Interviewer: What surface does the nanobody cover on this target, the ribonuclease P protein component from Aquificota?

The target sequence, possibly a single domain, is METLKGKEIKNILSQPLPKVKTKTFIAIFKGNNLGFPRFAFIVSKKLSKKAVERNRAKRLLKEAIRKEYQFFENLSFDIVFIGRKFILNSKLQDVLKDIETFLKTLREKDEKIFNKSD

The starting nanobody is EVQLQASGGGLVQPGGSLRLSCAASGITSRIDEMSWYRQAPGKQREVVATIDSDGIINYQDSVEGRFTISRDMAKNTVYLQMNSLKPEDTAVYFCNADLGPIGDDGYWGQGTQVTVSS

Predicted complex (target, then binder):
Amino acid sequence: METLKGKEIKNILSQPLPKVKTKTFIAIFKGNNLGFPRFAFIVSKKLSKKAVERNRAKRLLKEAIRKEYQFFENLSFDIVFIGRKFILNSKLQDVLKDIETFLKTLREKDEKIFNKSD
Amino acid sequence: EVQLQASGGGLVQPGGSLRLSCAASGITSRIDEMSWYRQAPGKQREVVATIDSDGIINYQDSVEGRFTISRDMAKNTVYLQMNSLKPEDTAVYFCNADLGPIGDDGYWGQGTQVTVSS
């Protein structure tokens, strides 16, 4: 799983890019032309001042992506995941459900775009 | 100065209802999301319900179907209608107004005590 660097993350966050809001995270995404995805995972201190809690939330996001990676692996997107308030008390299954929602939204956009370009 | 004022707490019997309200004044920036949190004695503060500027609502699983969050955009006021109250709903309830998913903590109201007891 390839990750984004701080400069790349700042560039993505500074643009008016499409985003998908779920219960546990927001996903902001941008095409990259690489043939594979790159990811970032942000859990802000405003969600919790305790590093243990923020690190757990990051691990939940990473583990959910890892479990569903086969559905991401050929997508040419840079994707920034931002933890939302509910992630702090969520389990992996809750985050997986939201990843599935995000994937459905991505497929709908890709089908429209790819169908027109093909 | 930004001020959030929460009200509507009290003592009720199990199965009873309460309506919390939180009015925001002095806000000059666009509010992205308003939320209700609660903190029971000896427990961590947890998010109960959120409503964003697009009207998208999320609930904690334990309150879904019993609590209803709503917002009056003209009054910058968020409400929490609490029905079928249980002893485990006993907590101090807080409101929060967020300007975005990253950055400063946003604004917090004073807590209001909700006690559900026979």

Designer: It covers a positively charged face. The target's K21, K23, K46, R84 and K85 lie among hydrophobic side chains, including I26 and I82 on strands and L13 and F86 on helices. Numbering runs sequentially along each chain, without an antibody scheme. All structures and outcomes here are computed, so better and worse refer to predictions, with no affinity measured.

Interviewer: The starting nanobody is our baseline. How does a mutant with N58L in CDR2 and D105N in CDR3 compare?

Designer: Predicted affinity falls. Leucine rests against the target's K23 and F86 just as asparagine does, and binder position 105 only grazes the target's K46 either way. Losing a negative charge near so many lysines may matter, but the contacts show no clear cause.

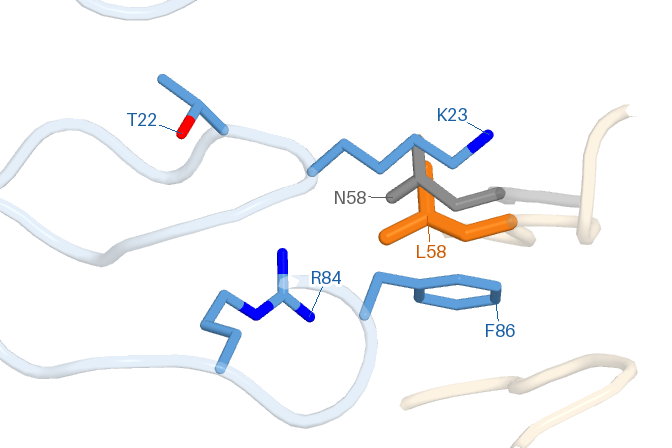
N58L beside target T22, K23, R84 and F86, with the old side chain gray, the new one orange and target residues blue. The close-ups each come from a single predicted structure, whose polar contacts are dashed; the text follows the consensus of the predictions, so the two can differ.

Interviewer: What about S35D in CDR1 with D98E in CDR3?

Designer: The pair is computed to be strongly unfavorable, and no reliable pose emerges. In the baseline, S35 hydrogen-bonds to the target's K85, while D98 forms salt bridges with K46 and K85. Acids should suit lysines, so I suspect a problem of geometry at one position or both.

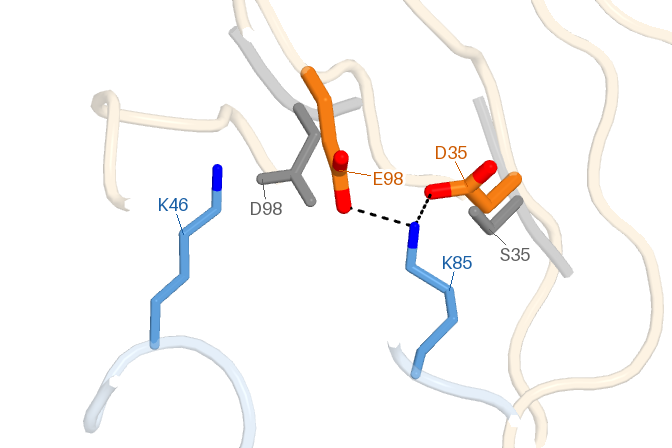
D98E and S35D with target K46 and K85.

Interviewer: And E33D in CDR1 with N58E?

Designer: Predicted affinity drops. The shorter acid at 33 keeps its salt bridge to the target's R84 but trades K85 for K21, and the binder's S35 also loses its hydrogen bond to K85. Glutamate at 58 lies against the target's K23 and F86 without forming a salt bridge. A looser hold on K85 could be the cost.

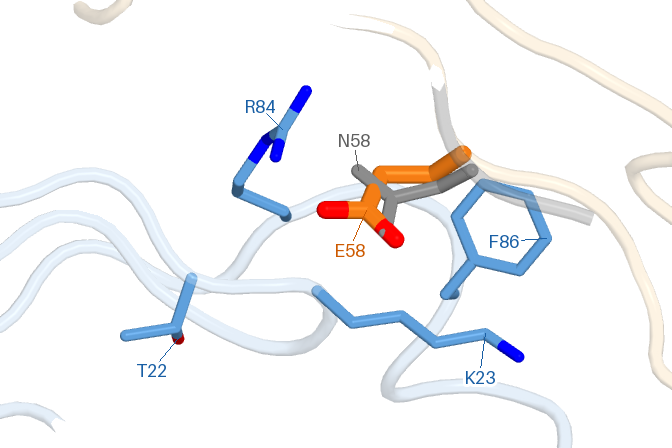
N58E with target T22, K23, R84 and F86.

Interviewer: What do L99P and G103S do in CDR3?

Designer: They are predicted to be helpful, and both enter the baseline. Position 103 goes from brushing the target's S44 and K46 to a backbone hydrogen bond with K46. Neither residue at 99 makes steady target contact, though proline may stiffen the loop. The gain comes despite the binder's S35 and N96 losing hydrogen bonds to the target's K85, which S35 now packs against.

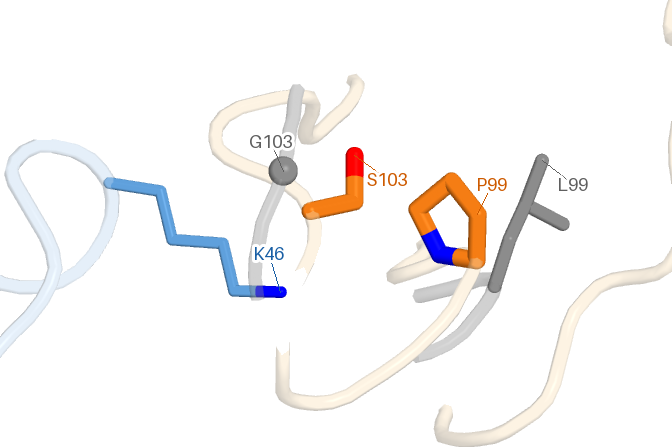
G103S and L99P with target K46.

Interviewer: How does I57T in CDR2 fare with P101W in CDR3?

Designer: This mutant is computed to be unfavorable. Proline contacts the target's I26, whereas tryptophan spreads across L13, I26, I28 and I82. Position 57 stays clear of the target. The binder's S35 regains its hydrogen bond, but D54 loses a salt bridge to the target's K21, and D98 stops packing against K46. Those losses might outweigh the added hydrophobic contact, though I cannot assign them to either replacement.

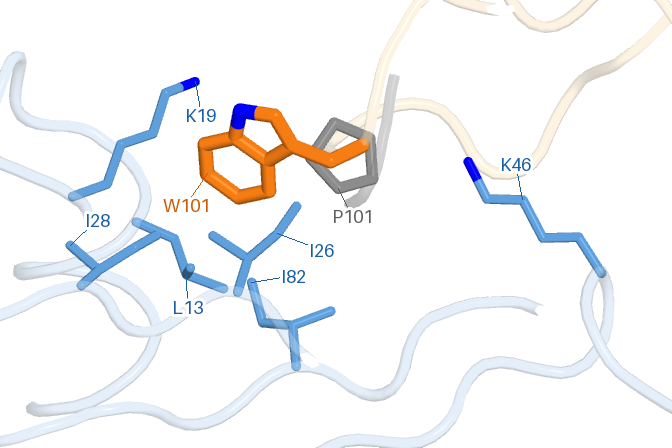
P101W with target L13, K19, I26, I28, K46 and I82.

Interviewer: Suppose tryptophans go into CDR1 and CDR3, as D32W and N96W?

Designer: Predicted affinity falls sharply, with no dependable pose. In the baseline, D32 only skims the target's K21, and N96 skims K85. Such light contacts hardly explain the result, although either site may lack room for a large ring.

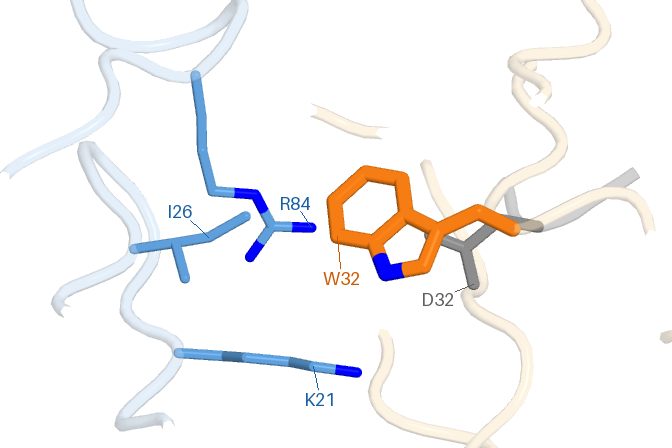
D32W with target K21, I26 and R84.

Interviewer: What happens with G100Y and D104H in CDR3?

Designer: Together they are predicted to be very harmful, leaving the complex without a convincing pose. The baseline's G100 makes a backbone hydrogen bond to the target's K46, and D104 hydrogen-bonds to S44. The mutant adds bulk and removes an acid, and this comparison cannot separate those effects.

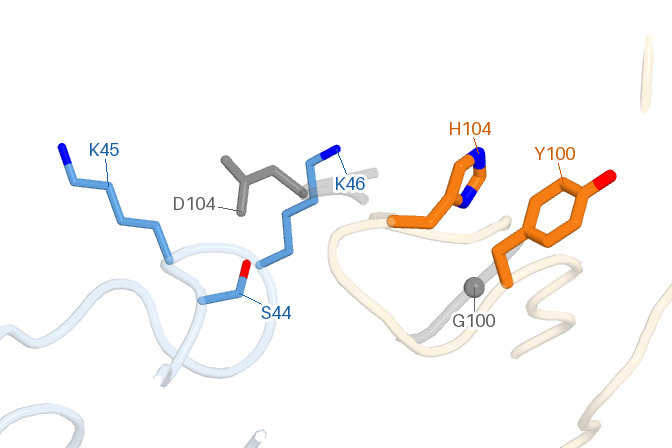
D104H and G100Y with target S44, K45 and K46.

Interviewer: And N58Y with D98Q?

Designer: Predicted affinity drops steeply, and the pose is uncertain. N58 normally lies against the target's K23 and F86, while D98 pairs with K46 and K85. Neutral glutamine cannot make those salt bridges, which is a plausible cause, though tyrosine may contribute.

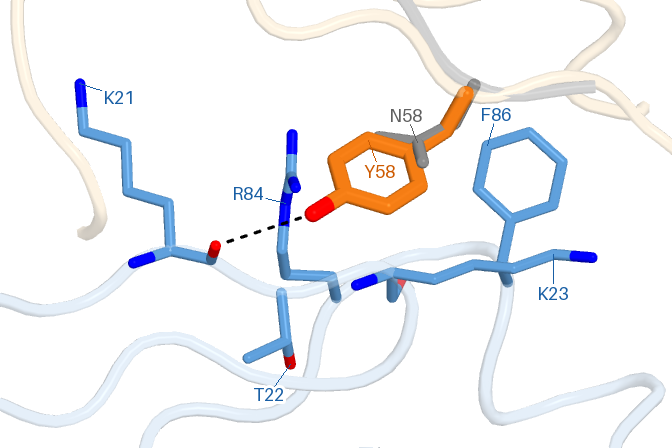
N58Y with target K21, T22, K23, R84 and F86.

Interviewer: How about S35W with D104S?

Designer: The combination is computed to be highly unfavorable, again without a trustworthy pose. The small S35 sits against the target's K85, where tryptophan may not fit. Serine at 104 removes the carboxylate from a residue that hydrogen-bonds to the target's S44. Either could be responsible.

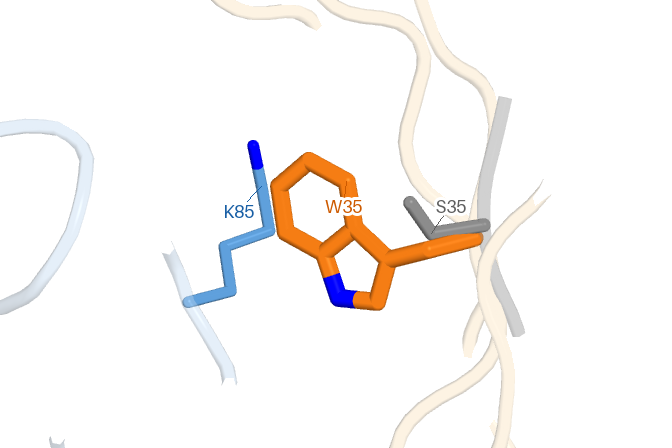
S35W with target K85.

Interviewer: What if N58W accompanies P101W?

Designer: Predicted affinity rises, and both replacements join the baseline. W58 keeps asparagine's contacts with the target's K23 and F86 and adds K21 and R84, whose long side chains suit an aromatic face. W101 extends from the target's I26 to L13, K19, I28 and I82. The binder's E33 gains a salt bridge to K21 and D105 a backbone hydrogen bond to K46, although D54, D98 and I102 each lose some contact. Since P101W fares worse alongside I57T, its companion seems to matter.

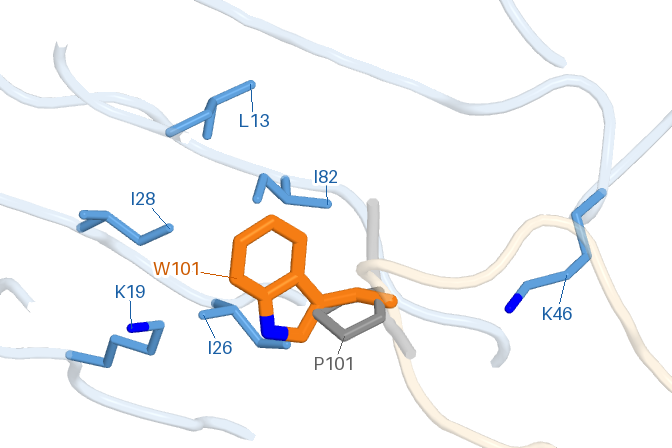
P101W with target L13, K19, I26, I28, K46 and I82.

Interviewer: From there, what do E33S and W58Y do?

Designer: They are predicted to do considerable harm. Serine offers a hydrogen bond to the target's K85 in place of glutamate's salt bridges to K21, R84 and K85. Tyrosine contacts the target's T22, K23 and F86 and hydrogen-bonds to R84, but leaves K21. The binder's D52 gains a salt bridge to R84, while T50 loses F86, and S103 and D105 lose their backbone bonds to K46. Less charge pairing and a smaller ring probably loosen the wider interface.

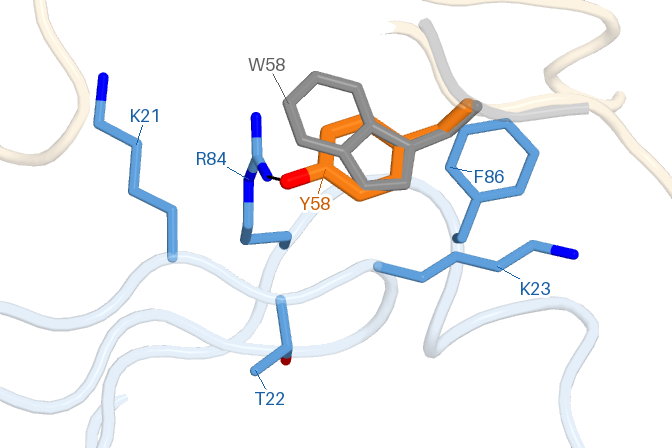
W58Y with target K21, T22, K23, R84 and F86.

Interviewer: What of T50V in CDR2 with G106W in CDR3?

Designer: This pair is computed to be favorable and carries forward into the baseline. Valine keeps threonine's contact with the target's F86, presenting a methyl group in place of a hydroxyl. Where glycine scarcely reaches the target's K46, tryptophan lies against K46, L47 and K85. Both plausibly improve nonpolar packing, but their separate shares are unknown.

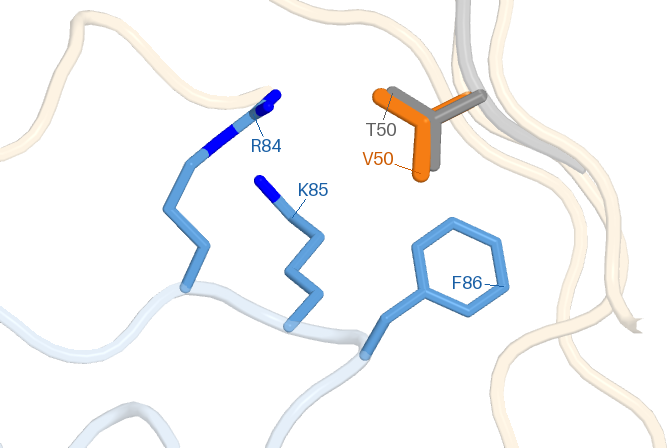
T50V with target R84, K85 and F86.

Interviewer: How does W58Q with D104Y compare?

Designer: Predicted affinity falls a long way. Glutamine still touches the target's K23 and F86 and hydrogen-bonds to R84, but gives up tryptophan's packing against K21 and R84. Binder position 104 is marginal to the target's K46 before and after. Losing the broad ring may hurt, as may losing the acid.

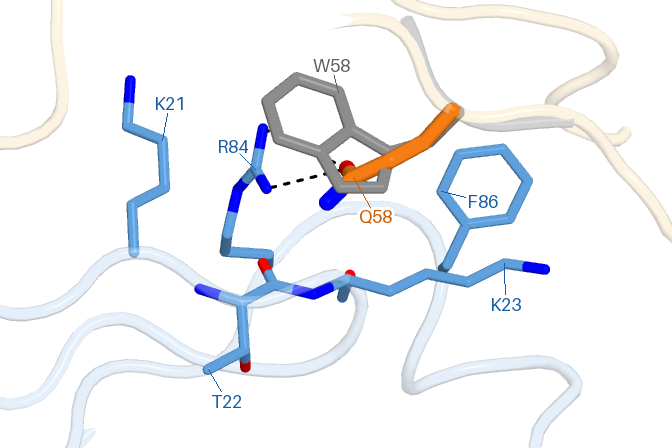
W58Q with target K21, T22, K23, R84 and F86.

Interviewer: And E33W with V50K?

Designer: These are predicted to be severely harmful, and no credible pose results. Tryptophan cannot reproduce the salt bridges from E33 to the target's K21, R84 and K85. Lysine brings positive charge to where valine meets the target's F86, on an already basic face. Both look poorly matched.

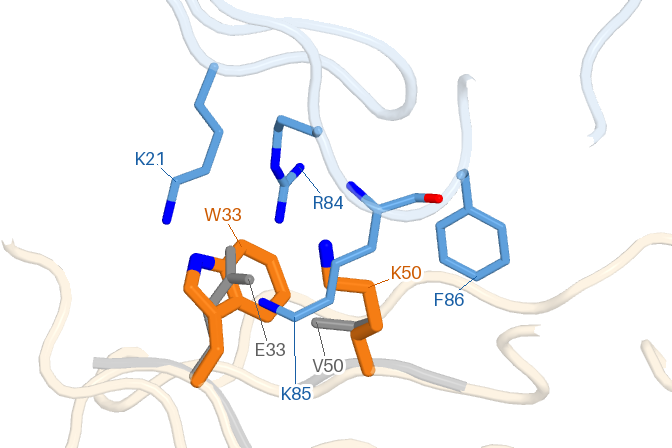
E33W and V50K laid onto the earlier design's pose, with target K21, R84, K85 and F86.

Interviewer: What about D32L with W101D?

Designer: The mutant is computed to be markedly unfavorable. Leucine loses the salt bridge from D32 to the target's K21. Aspartate at 101 abandons the target's L13, I26, I28 and I82 for a backbone hydrogen bond to K46. The binder's S35, N96 and D104 gain hydrogen bonds, while E33 loses K21 and G100 loses its bond to K46. The new polar contacts apparently cannot make up for the lost packing and salt bridges.

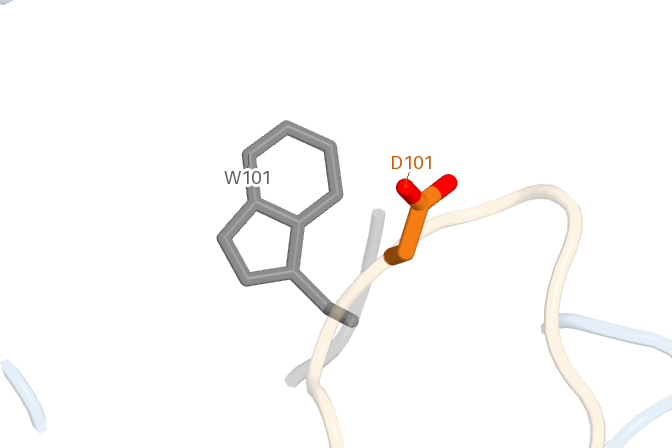
W101D, with the old binder laid onto the new pose and no target residue near enough to draw.

Interviewer: What happens when G100Y is paired with D105E?

Designer: Predicted affinity is essentially unchanged, so the baseline stays. Tyrosine keeps the hydrogen bond to the target's K46, which uses the binder's backbone. Either acid at 105 just brushes K46, and the binder's S35 stops packing against the target's K85. Tyrosine is tolerated here, which casts suspicion on D104H in the earlier pairing, although the baseline has since changed.

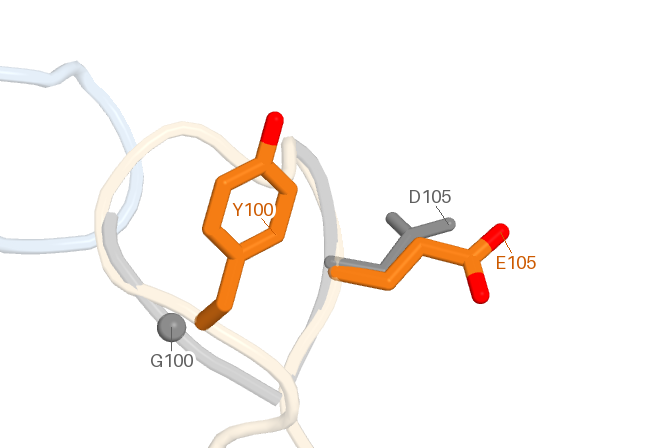
G100Y and D105E, with no target residue close enough to be shown.

Interviewer: Which design is best overall?

Designer: The one carrying T50V, N58W, L99P, P101W, G103S and G106W. Its predicted affinity is far above the start's, and its modelled interface is confident.

Its sequence is EVQLQASGGGLVQPGGSLRLSCAASGITSRIDEMSWYRQAPGKQREVVAVIDSDGIIWYQDSVEGRFTISRDMAKNTVYLQMNSLKPEDTAVYFCNADPGWISDDWYWGQGTQVTVSS

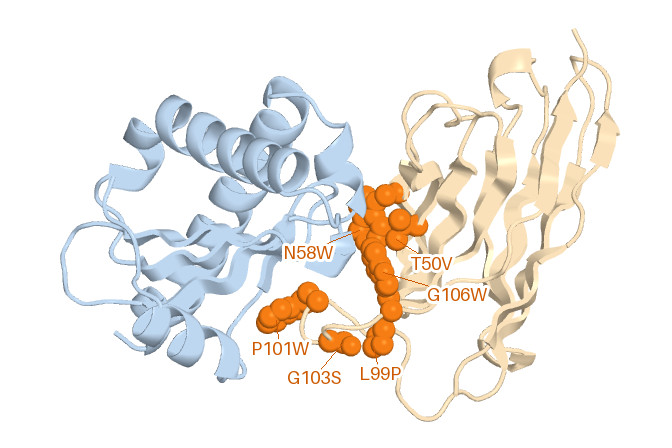
The whole final complex, with the target pale blue, the binder pale orange and side chains that differ from the start as orange spheres.

Interviewer: So what does this target want from a binder?

Designer: The predictions favor well-placed acids combined with broad hydrophobic contacts. The binder's D32, E33 and D52 pair with the target's K21, with E33 also reaching R84 and K85. Binder D98 bridges target K46 and K85, and framework D61 pairs with K23.

Tryptophans are favored at binder position 58, against the target's K21, K23, R84 and F86; at 101, over L13, I26, I28 and I82; and at 106, against K46, L47 and K85. Valine at binder position 50 suits the target's F86, while the backbone at 100 and 103 holds K46.

Because the replacements come in pairs, the cautions are tentative. The predictions discourage removing or resizing the acids at binder positions 33 and 98, giving up D32 or D104, enlarging S35, putting positive charge at 50, or trading the tryptophans at 58 and 101 for smaller polar residues.